The target is a bacterial putative Se/S carrier protein-like domain-containing protein.

Target sequence: MEYTAVFYTHSGAIKYDKFLREQSVKCQLMPVPRALSTSCGIGIRFTYDGDISLIVSSDIEKIFKATASGYELIYENE

Starting nanobody, numbered sequentially along the chain: QVQLQESGGGLVQAGGSLRLSCAASGRTSSVHYVGWFRQAPGKEREFVATVRLSDGSTVYADFVKGRFTLSRDNAKNMVYLQMNSLKPEDTAVYYCGASNFATVPTSESYYKYWGQGTQVTVSS

A model of the two together, with the target as the first chain:
Amino acid sequence: MEYTAVFYTHSGAIKYDKFLREQSVKCQLMPVPRALSTSCGIGIRFTYDGDISLIVSSDIEKIFKATASGYELIYENE
Amino acid sequence: QVQLQESGGGLVQAGGSLRLSCAASGRTSSVHYVGWFRQAPGKEREFVATVRLSDGSTVYADFVKGRFTLSRDNAKNMVYLQMNSLKPEDTAVYYCGASNFATVPTSESYYKYWGQGTQVTVSS
């Protein structure tokens, strides 16, 4: 499953990228697509087949799943 | 933060009914689901039911088999679990939880905020 995480801060995105790479999760830092509202302009696209609820961190603002019609919101932090 | 308060638990004879309430307060705008879990002594917390706050759609655990009905009142920030045809095996502490996941959350790891729990005891 392909996801896009968006973050509150650039440092939060960098920290999460390191976390995913340490777990051998295929991921890529990227500019946040214009269709997504966010506090920070950097996001992470990643592929994960496990339980997404187990890898959410407090630095993540939102997580989206890519769809044929755009993006589906799957997680929203406060 | 989101604060949750359960109420409505108690002692009831087998075949009886109880209505549990979950009052939500605080910053609830990012909460998509409110759900109920239960935990009997010596057992793990198990999923009972969850409701999507935006449209009221519900998902129930298989053991419910139509005996429980979950509803929400968004104006009052309340969620209700109507429990009918209660059995001794329904005896547990019942917890309400709030989830920021927009997909159906049937596992406790999806829930960030929890109430203190309310005891339900069903005697034979």

Nothing here comes from a binding experiment; every structure and every effect is predicted.

## Variant 1: F101Q

F101Q in the binder's CDR3 is a predicted regression from the parent, meaning the best design so far. F101 rests against target S53, V56 and Y75, whereas the glutamine variant cannot be placed reliably on the target. A polar amide is probably a poor replacement for an aromatic ring beside valine and tyrosine.

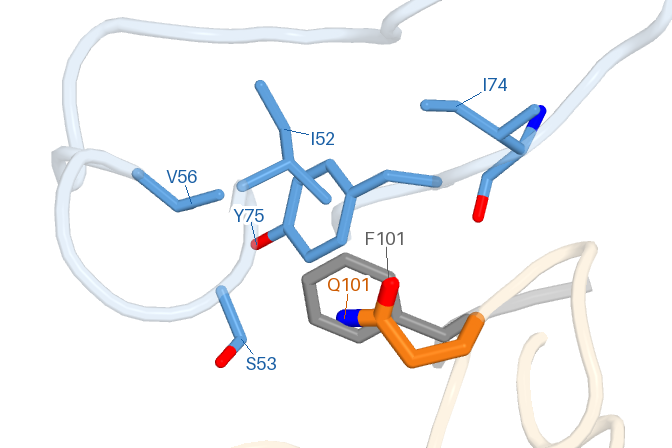
F101Q laid onto the parent's pose, with the old side chain gray, the new one orange, and target I52, S53, V56, I74 and Y75 blue. Here and below, any dashes link polar atoms that lie close in one sampled model; the description keeps to bonds found in a majority of the models.

## Variant 2: R27K

Applied to CDR1, R27K is predicted to be about neutral for binding, so the parent stays. R27 only grazes target E78, and lysine makes no lasting target contact. Exchanging one positive side chain for another seems to matter little at this edge.

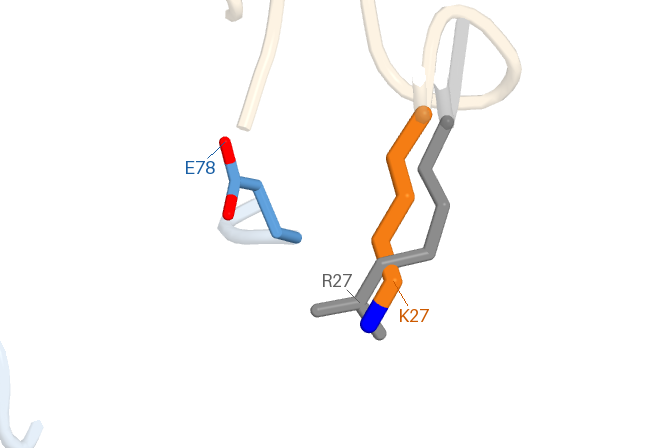
R27K beside target E78.

## Variant 3: F101L

Once F101L is in the sequence, affinity is expected to be lower. The ring's contacts with target S53, V56 and Y75 give way to an uncertain binding mode. Leucine is nonpolar but smaller and not flat, which suggests that hydrophobicity alone is not enough here.

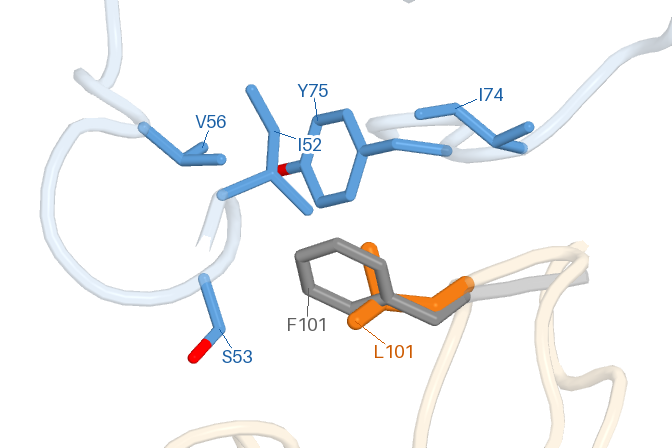
F101L laid onto the parent's pose, near target S53, V56 and Y75.

## Variant 4: T103K

T103K in CDR3 is a computed step down from the parent. Threonine lies against I74 in a target strand; with lysine, the complex is poorly defined. A long, charged side chain may fit badly where a compact one meets a hydrophobic surface.

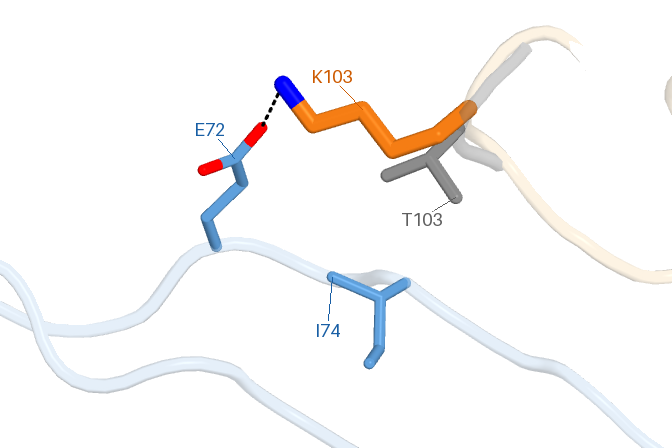
T103K with target E72 and I74.

## Variant 5: N100K

In this binder's CDR3, N100K is predicted to be detrimental to binding. N100 touches target Y75 and E76 and hydrogen bonds to the E76 backbone through both its main chain and its side chain. The lysine variant has no dependable placement. Despite the acidic residues nearby, holding a charge against target Y75 may be costly.

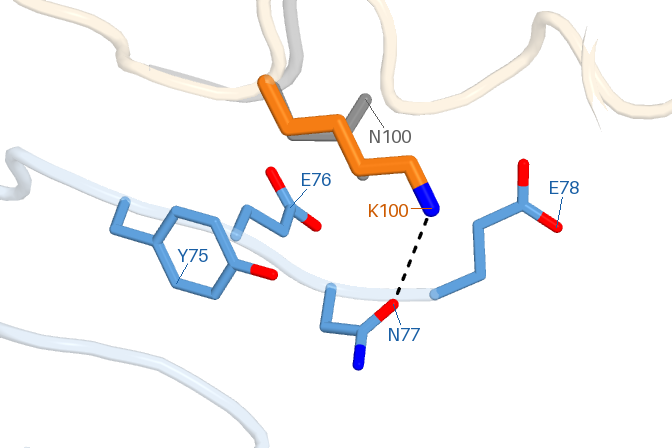
N100K with target Y75, E76, N77 and E78.

## Variant 6: H32L

With H32L in CDR1, modelled affinity falls. Histidine hydrogen bonds to target E76, and the variant's position on the target is unclear. Leucine's side chain cannot form that bond and would put a nonpolar group beside a carboxylate, either of which could contribute.

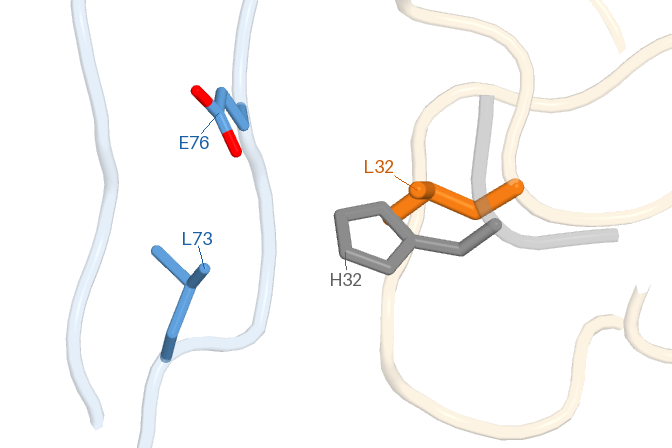
H32L with target L73 and E76.

## Variant 7: A102I

A102I in CDR3 comes out below the parent in the prediction. A102 contacts target L73 and I74 and pairs with I74 through a main-chain hydrogen bond. No trustworthy arrangement emerges with isoleucine, whose branch right next to the backbone may crowd this close pairing.

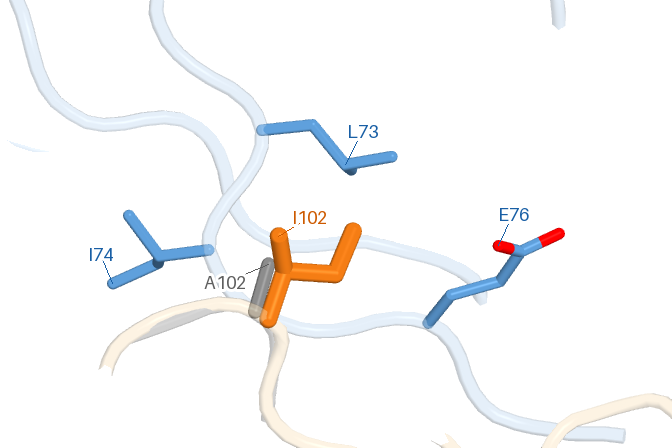
A102I with target L73, I74 and E76.

## Variant 8: F101M

F101M is predicted to harm binding. Phenylalanine covers target S53, V56 and Y75, but methionine leaves the docking unresolved. Its flexible chain, like those of glutamine and leucine, apparently cannot stand in for a broad, rigid ring.

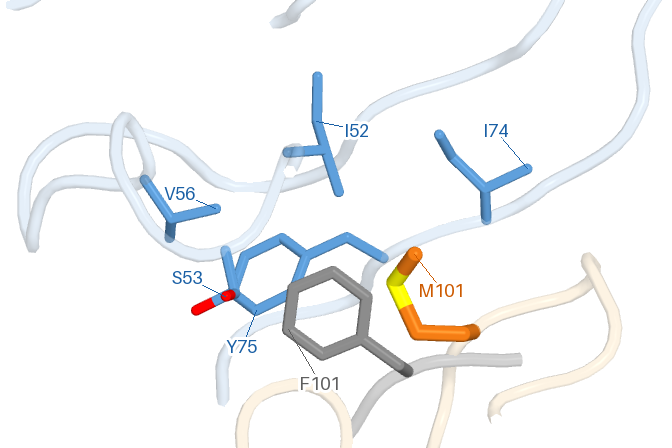
F101M with target I52, S53, V56, I74 and Y75.

## Variant 9: A102L

Once A102L is in place, predicted affinity is higher, and this variant becomes the parent. Leucine keeps alanine's contacts with target L73 and I74, including the main-chain bond, and also reaches Y75. Elsewhere, binder S109 gains contact with target L54. Leucine branches one carbon farther out than isoleucine, which plausibly lets it add nonpolar surface without disturbing the backbone pairing.

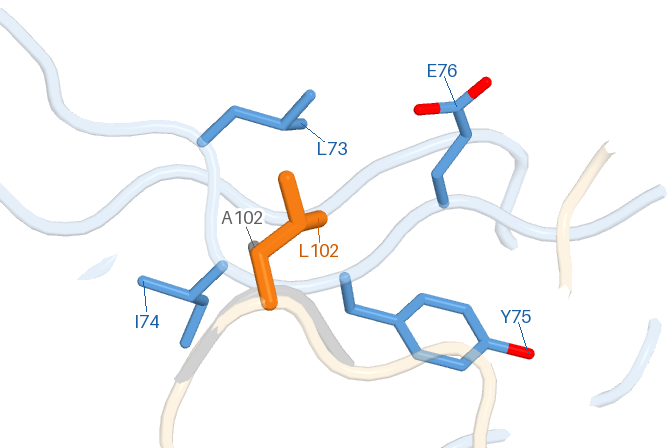
A102L with target L73, I74, Y75 and E76.

## Variant 10: F101I

F101I is a large predicted regression from the new parent. Here F101 touches target I52 as well as S53, V56 and Y75, while the isoleucine variant finds no convincing fit. A shorter, branched side chain probably cannot span this patch between the target's helix and strand.

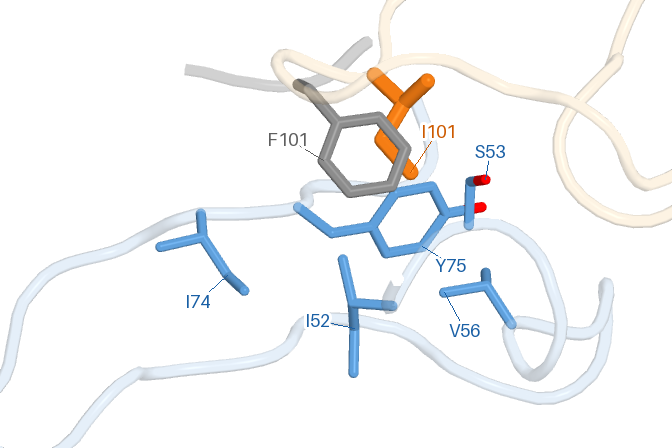
F101I with target I52, S53, V56, I74 and Y75.

## Variant 11: Y110A

Applied to CDR3, Y110A is predicted to benefit binding, and it is carried forward with A102L. Tyrosine leans on target D51 and S53; alanine instead makes a backbone hydrogen bond to S53. Binder S107 gains hydrogen bonds to target D51 and S53, and binder S109 settles against S53. Removing the bulky ring appears to let the loop's small polar residues engage this surface.

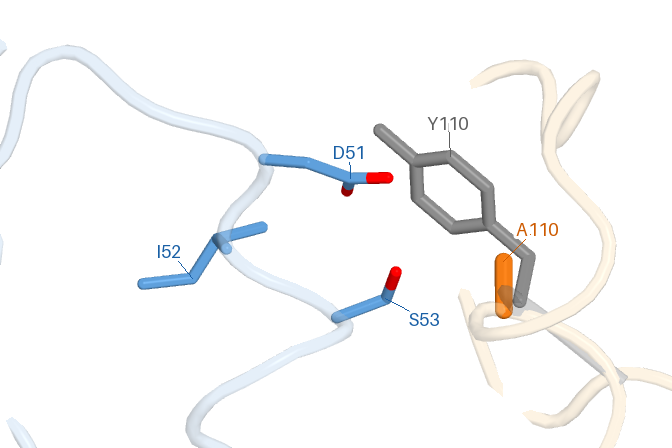
Y110A with target D51, I52 and S53.

## Variant 12: T103Y

With T103Y in the sequence, affinity is expected to be much lower. Threonine's contact with target I74 is replaced by a complex too uncertain to interpret. Taken with the lysine result, this suggests there is little room for a large side chain.

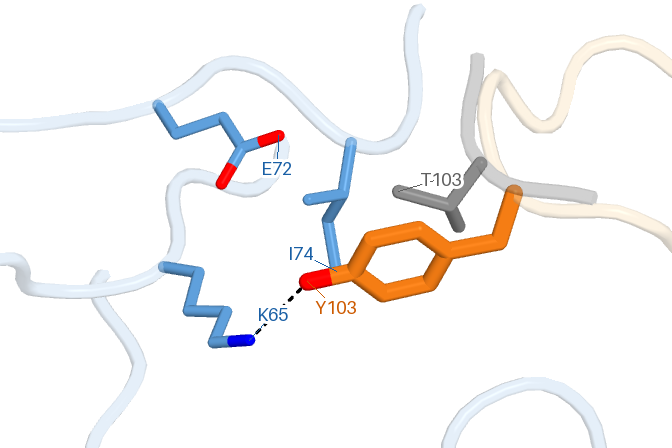
T103Y with target K65, E72 and I74.

## Variant 13: S30R

S30R in CDR1 gives essentially no predicted change from the parent and is not kept. Serine touches target E78, whereas arginine lies along E76, forms a salt bridge with it and hydrogen bonds to the N77 backbone. Meanwhile, binder H32 loses its packing against target E76, and binder S109 loses its hydrogen bond to target D51. The gains and losses may cancel.

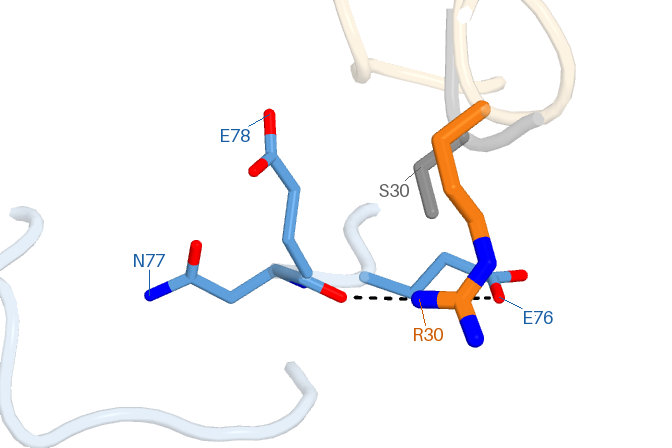
S30R with target E76, N77 and E78.

## Variant 14: S109G

In CDR3, S109G is predicted to be strongly detrimental to binding. S109 hydrogen bonds to target D51 and S53 and nestles against S53 and L54. With glycine, no reliable binding mode is found. Losing the hydroxyl and loosening the loop are both plausible causes.

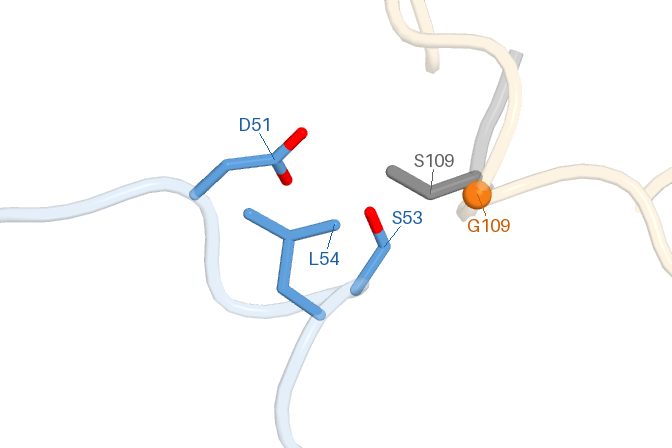
S109G with target D51, S53 and L54.

## Variant 15: T103V

Once T103V is introduced, computed affinity is about unchanged, and the parent is retained. Valine meets target I74 just as threonine does. Binder S30 gains contact with target E76, while the hydrogen bonds from binder S109 to target D51 and from binder A110 to target S53 disappear. Valine resembles threonine in shape, so compact size seems more important here than the hydroxyl.

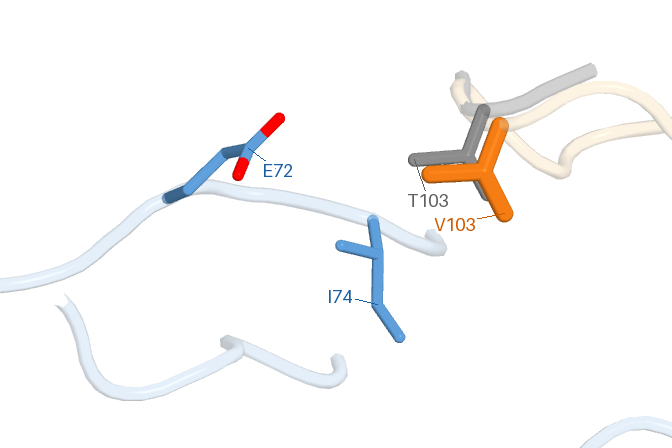
T103V with target E72 and I74.

## Variant 16: N100L

N100L is a large predicted improvement and joins A102L and Y110A in the parent. Asparagine touches target Y75 and hydrogen bonds to the E76 backbone; leucine gives up that bond and lies across Y75, N77 and E78. Target E78 also gains a hydrogen bond from binder S30 and a salt bridge with binder K112, while binder H32 lets go of target E76. Uncharged packing, which lysine would supply poorly, and a better hold on E78 seem to outweigh the lost bonds.

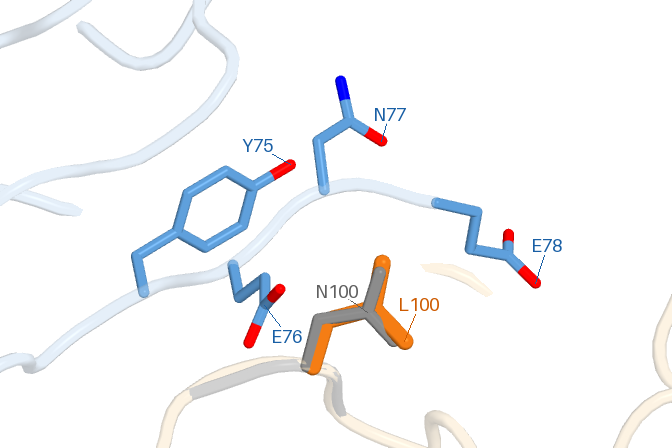
N100L with target Y75, E76, N77 and E78.

## Variant 17: S107R

Applied to this parent's CDR3, S107R is predicted to weaken binding. Serine hydrogen bonds to both target D51 and S53. Arginine contacts D51 and forms a salt bridge with it but drops the S53 bond, and binder S109 loses touch with target L54. The longer side chain may shift a closely fitted loop, costing more than the charge pair returns.

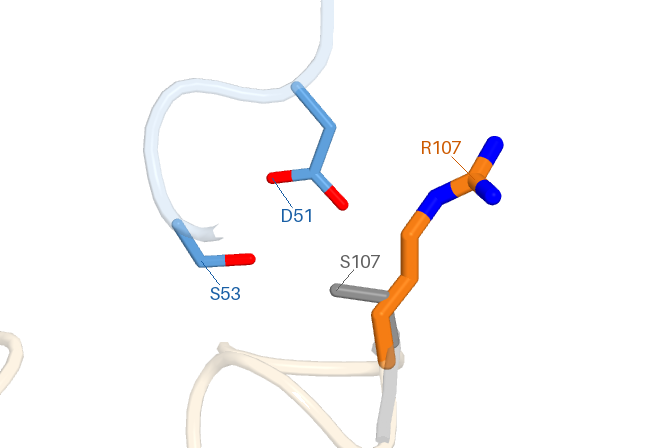
S107R with target D51 and S53.

## Variant 18: R27E

With R27E in CDR1, expected affinity drops sharply. Arginine only brushes target E78, but glutamate puts a negative charge close to it, and binder S30 loses its hydrogen bond to that residue. Repulsion is the likely cause, consistent with lysine being tolerated here. Charge can evidently matter even where direct contact is slight.

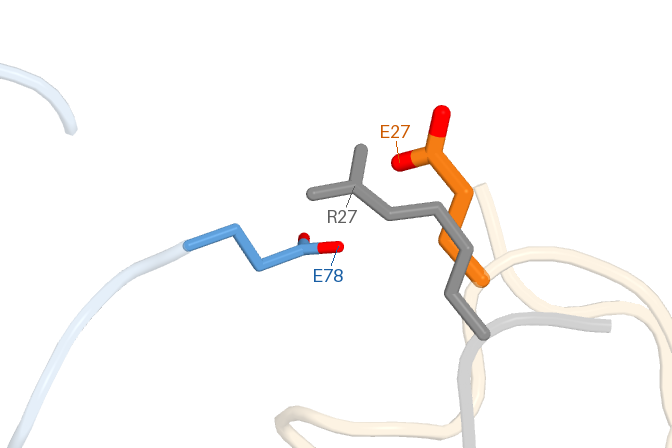
R27E beside target E78.

## Variant 19: S109D

S109D is a modelled regression from the parent. Aspartate still sits against target S53 and L54, but it lacks serine's hydrogen bond to S53 and brings a negative charge near D51. Binder S107 also loses its bond to target S53. Like charges probably unsettle this small hydrogen-bond network.

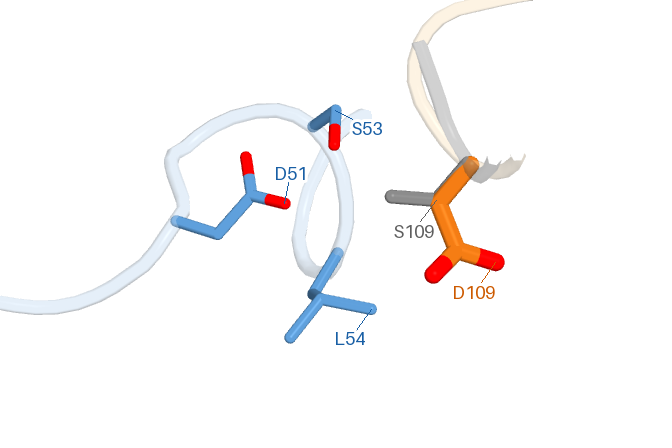
S109D with target D51, S53 and L54.

## Final design

The best design overall is variant 16, carrying N100L, A102L and Y110A. It is predicted to bind far better than the starting nanobody, and its interface is modelled with confidence.

Final sequence: QVQLQESGGGLVQAGGSLRLSCAASGRTSSVHYVGWFRQAPGKEREFVATVRLSDGSTVYADFVKGRFTLSRDNAKNMVYLQMNSLKPEDTAVYYCGASLFLTVPTSESAYKYWGQGTQVTVSS

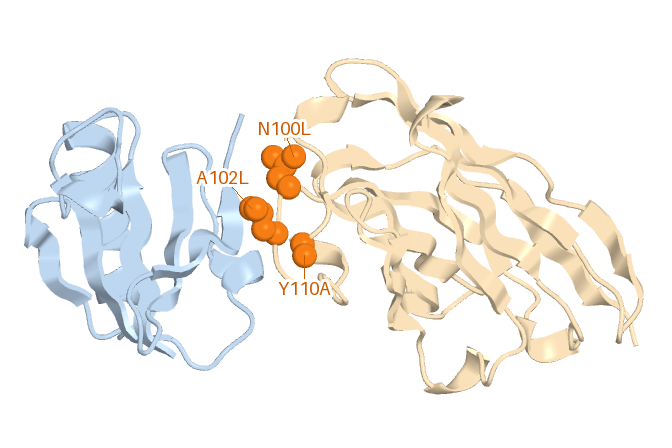
The whole final complex, with the target pale blue, the binder pale orange and the side chains that differ from the start as orange spheres.

## What this target wants

The predictions favor a CDR3 that lays nonpolar side chains along target L73 to E78 and pairs its backbone with I74. On the binder, that means leucine at 100 and 102, phenylalanine at 101 spanning target I52, S53, V56 and Y75, and a compact threonine or valine at 103.

Around target D51, S53 and L54, they favor small binder residues: hydrogen-bonding serines at 107 and 109, and alanine at 110. Target E78 is served by binder S30, K112 and Y113, with a positive residue nearby at 27.

They disfavor acidic binder residues at 27 and 109, glycine at 109, the nonaromatic replacements tried at 101, isoleucine at 102, lysine at 100 and large side chains at 103 or 107. Leucine at 32 is also disfavored, at least in the starting design. A new salt bridge alone brings no predicted gain when neighboring contacts are lost with it.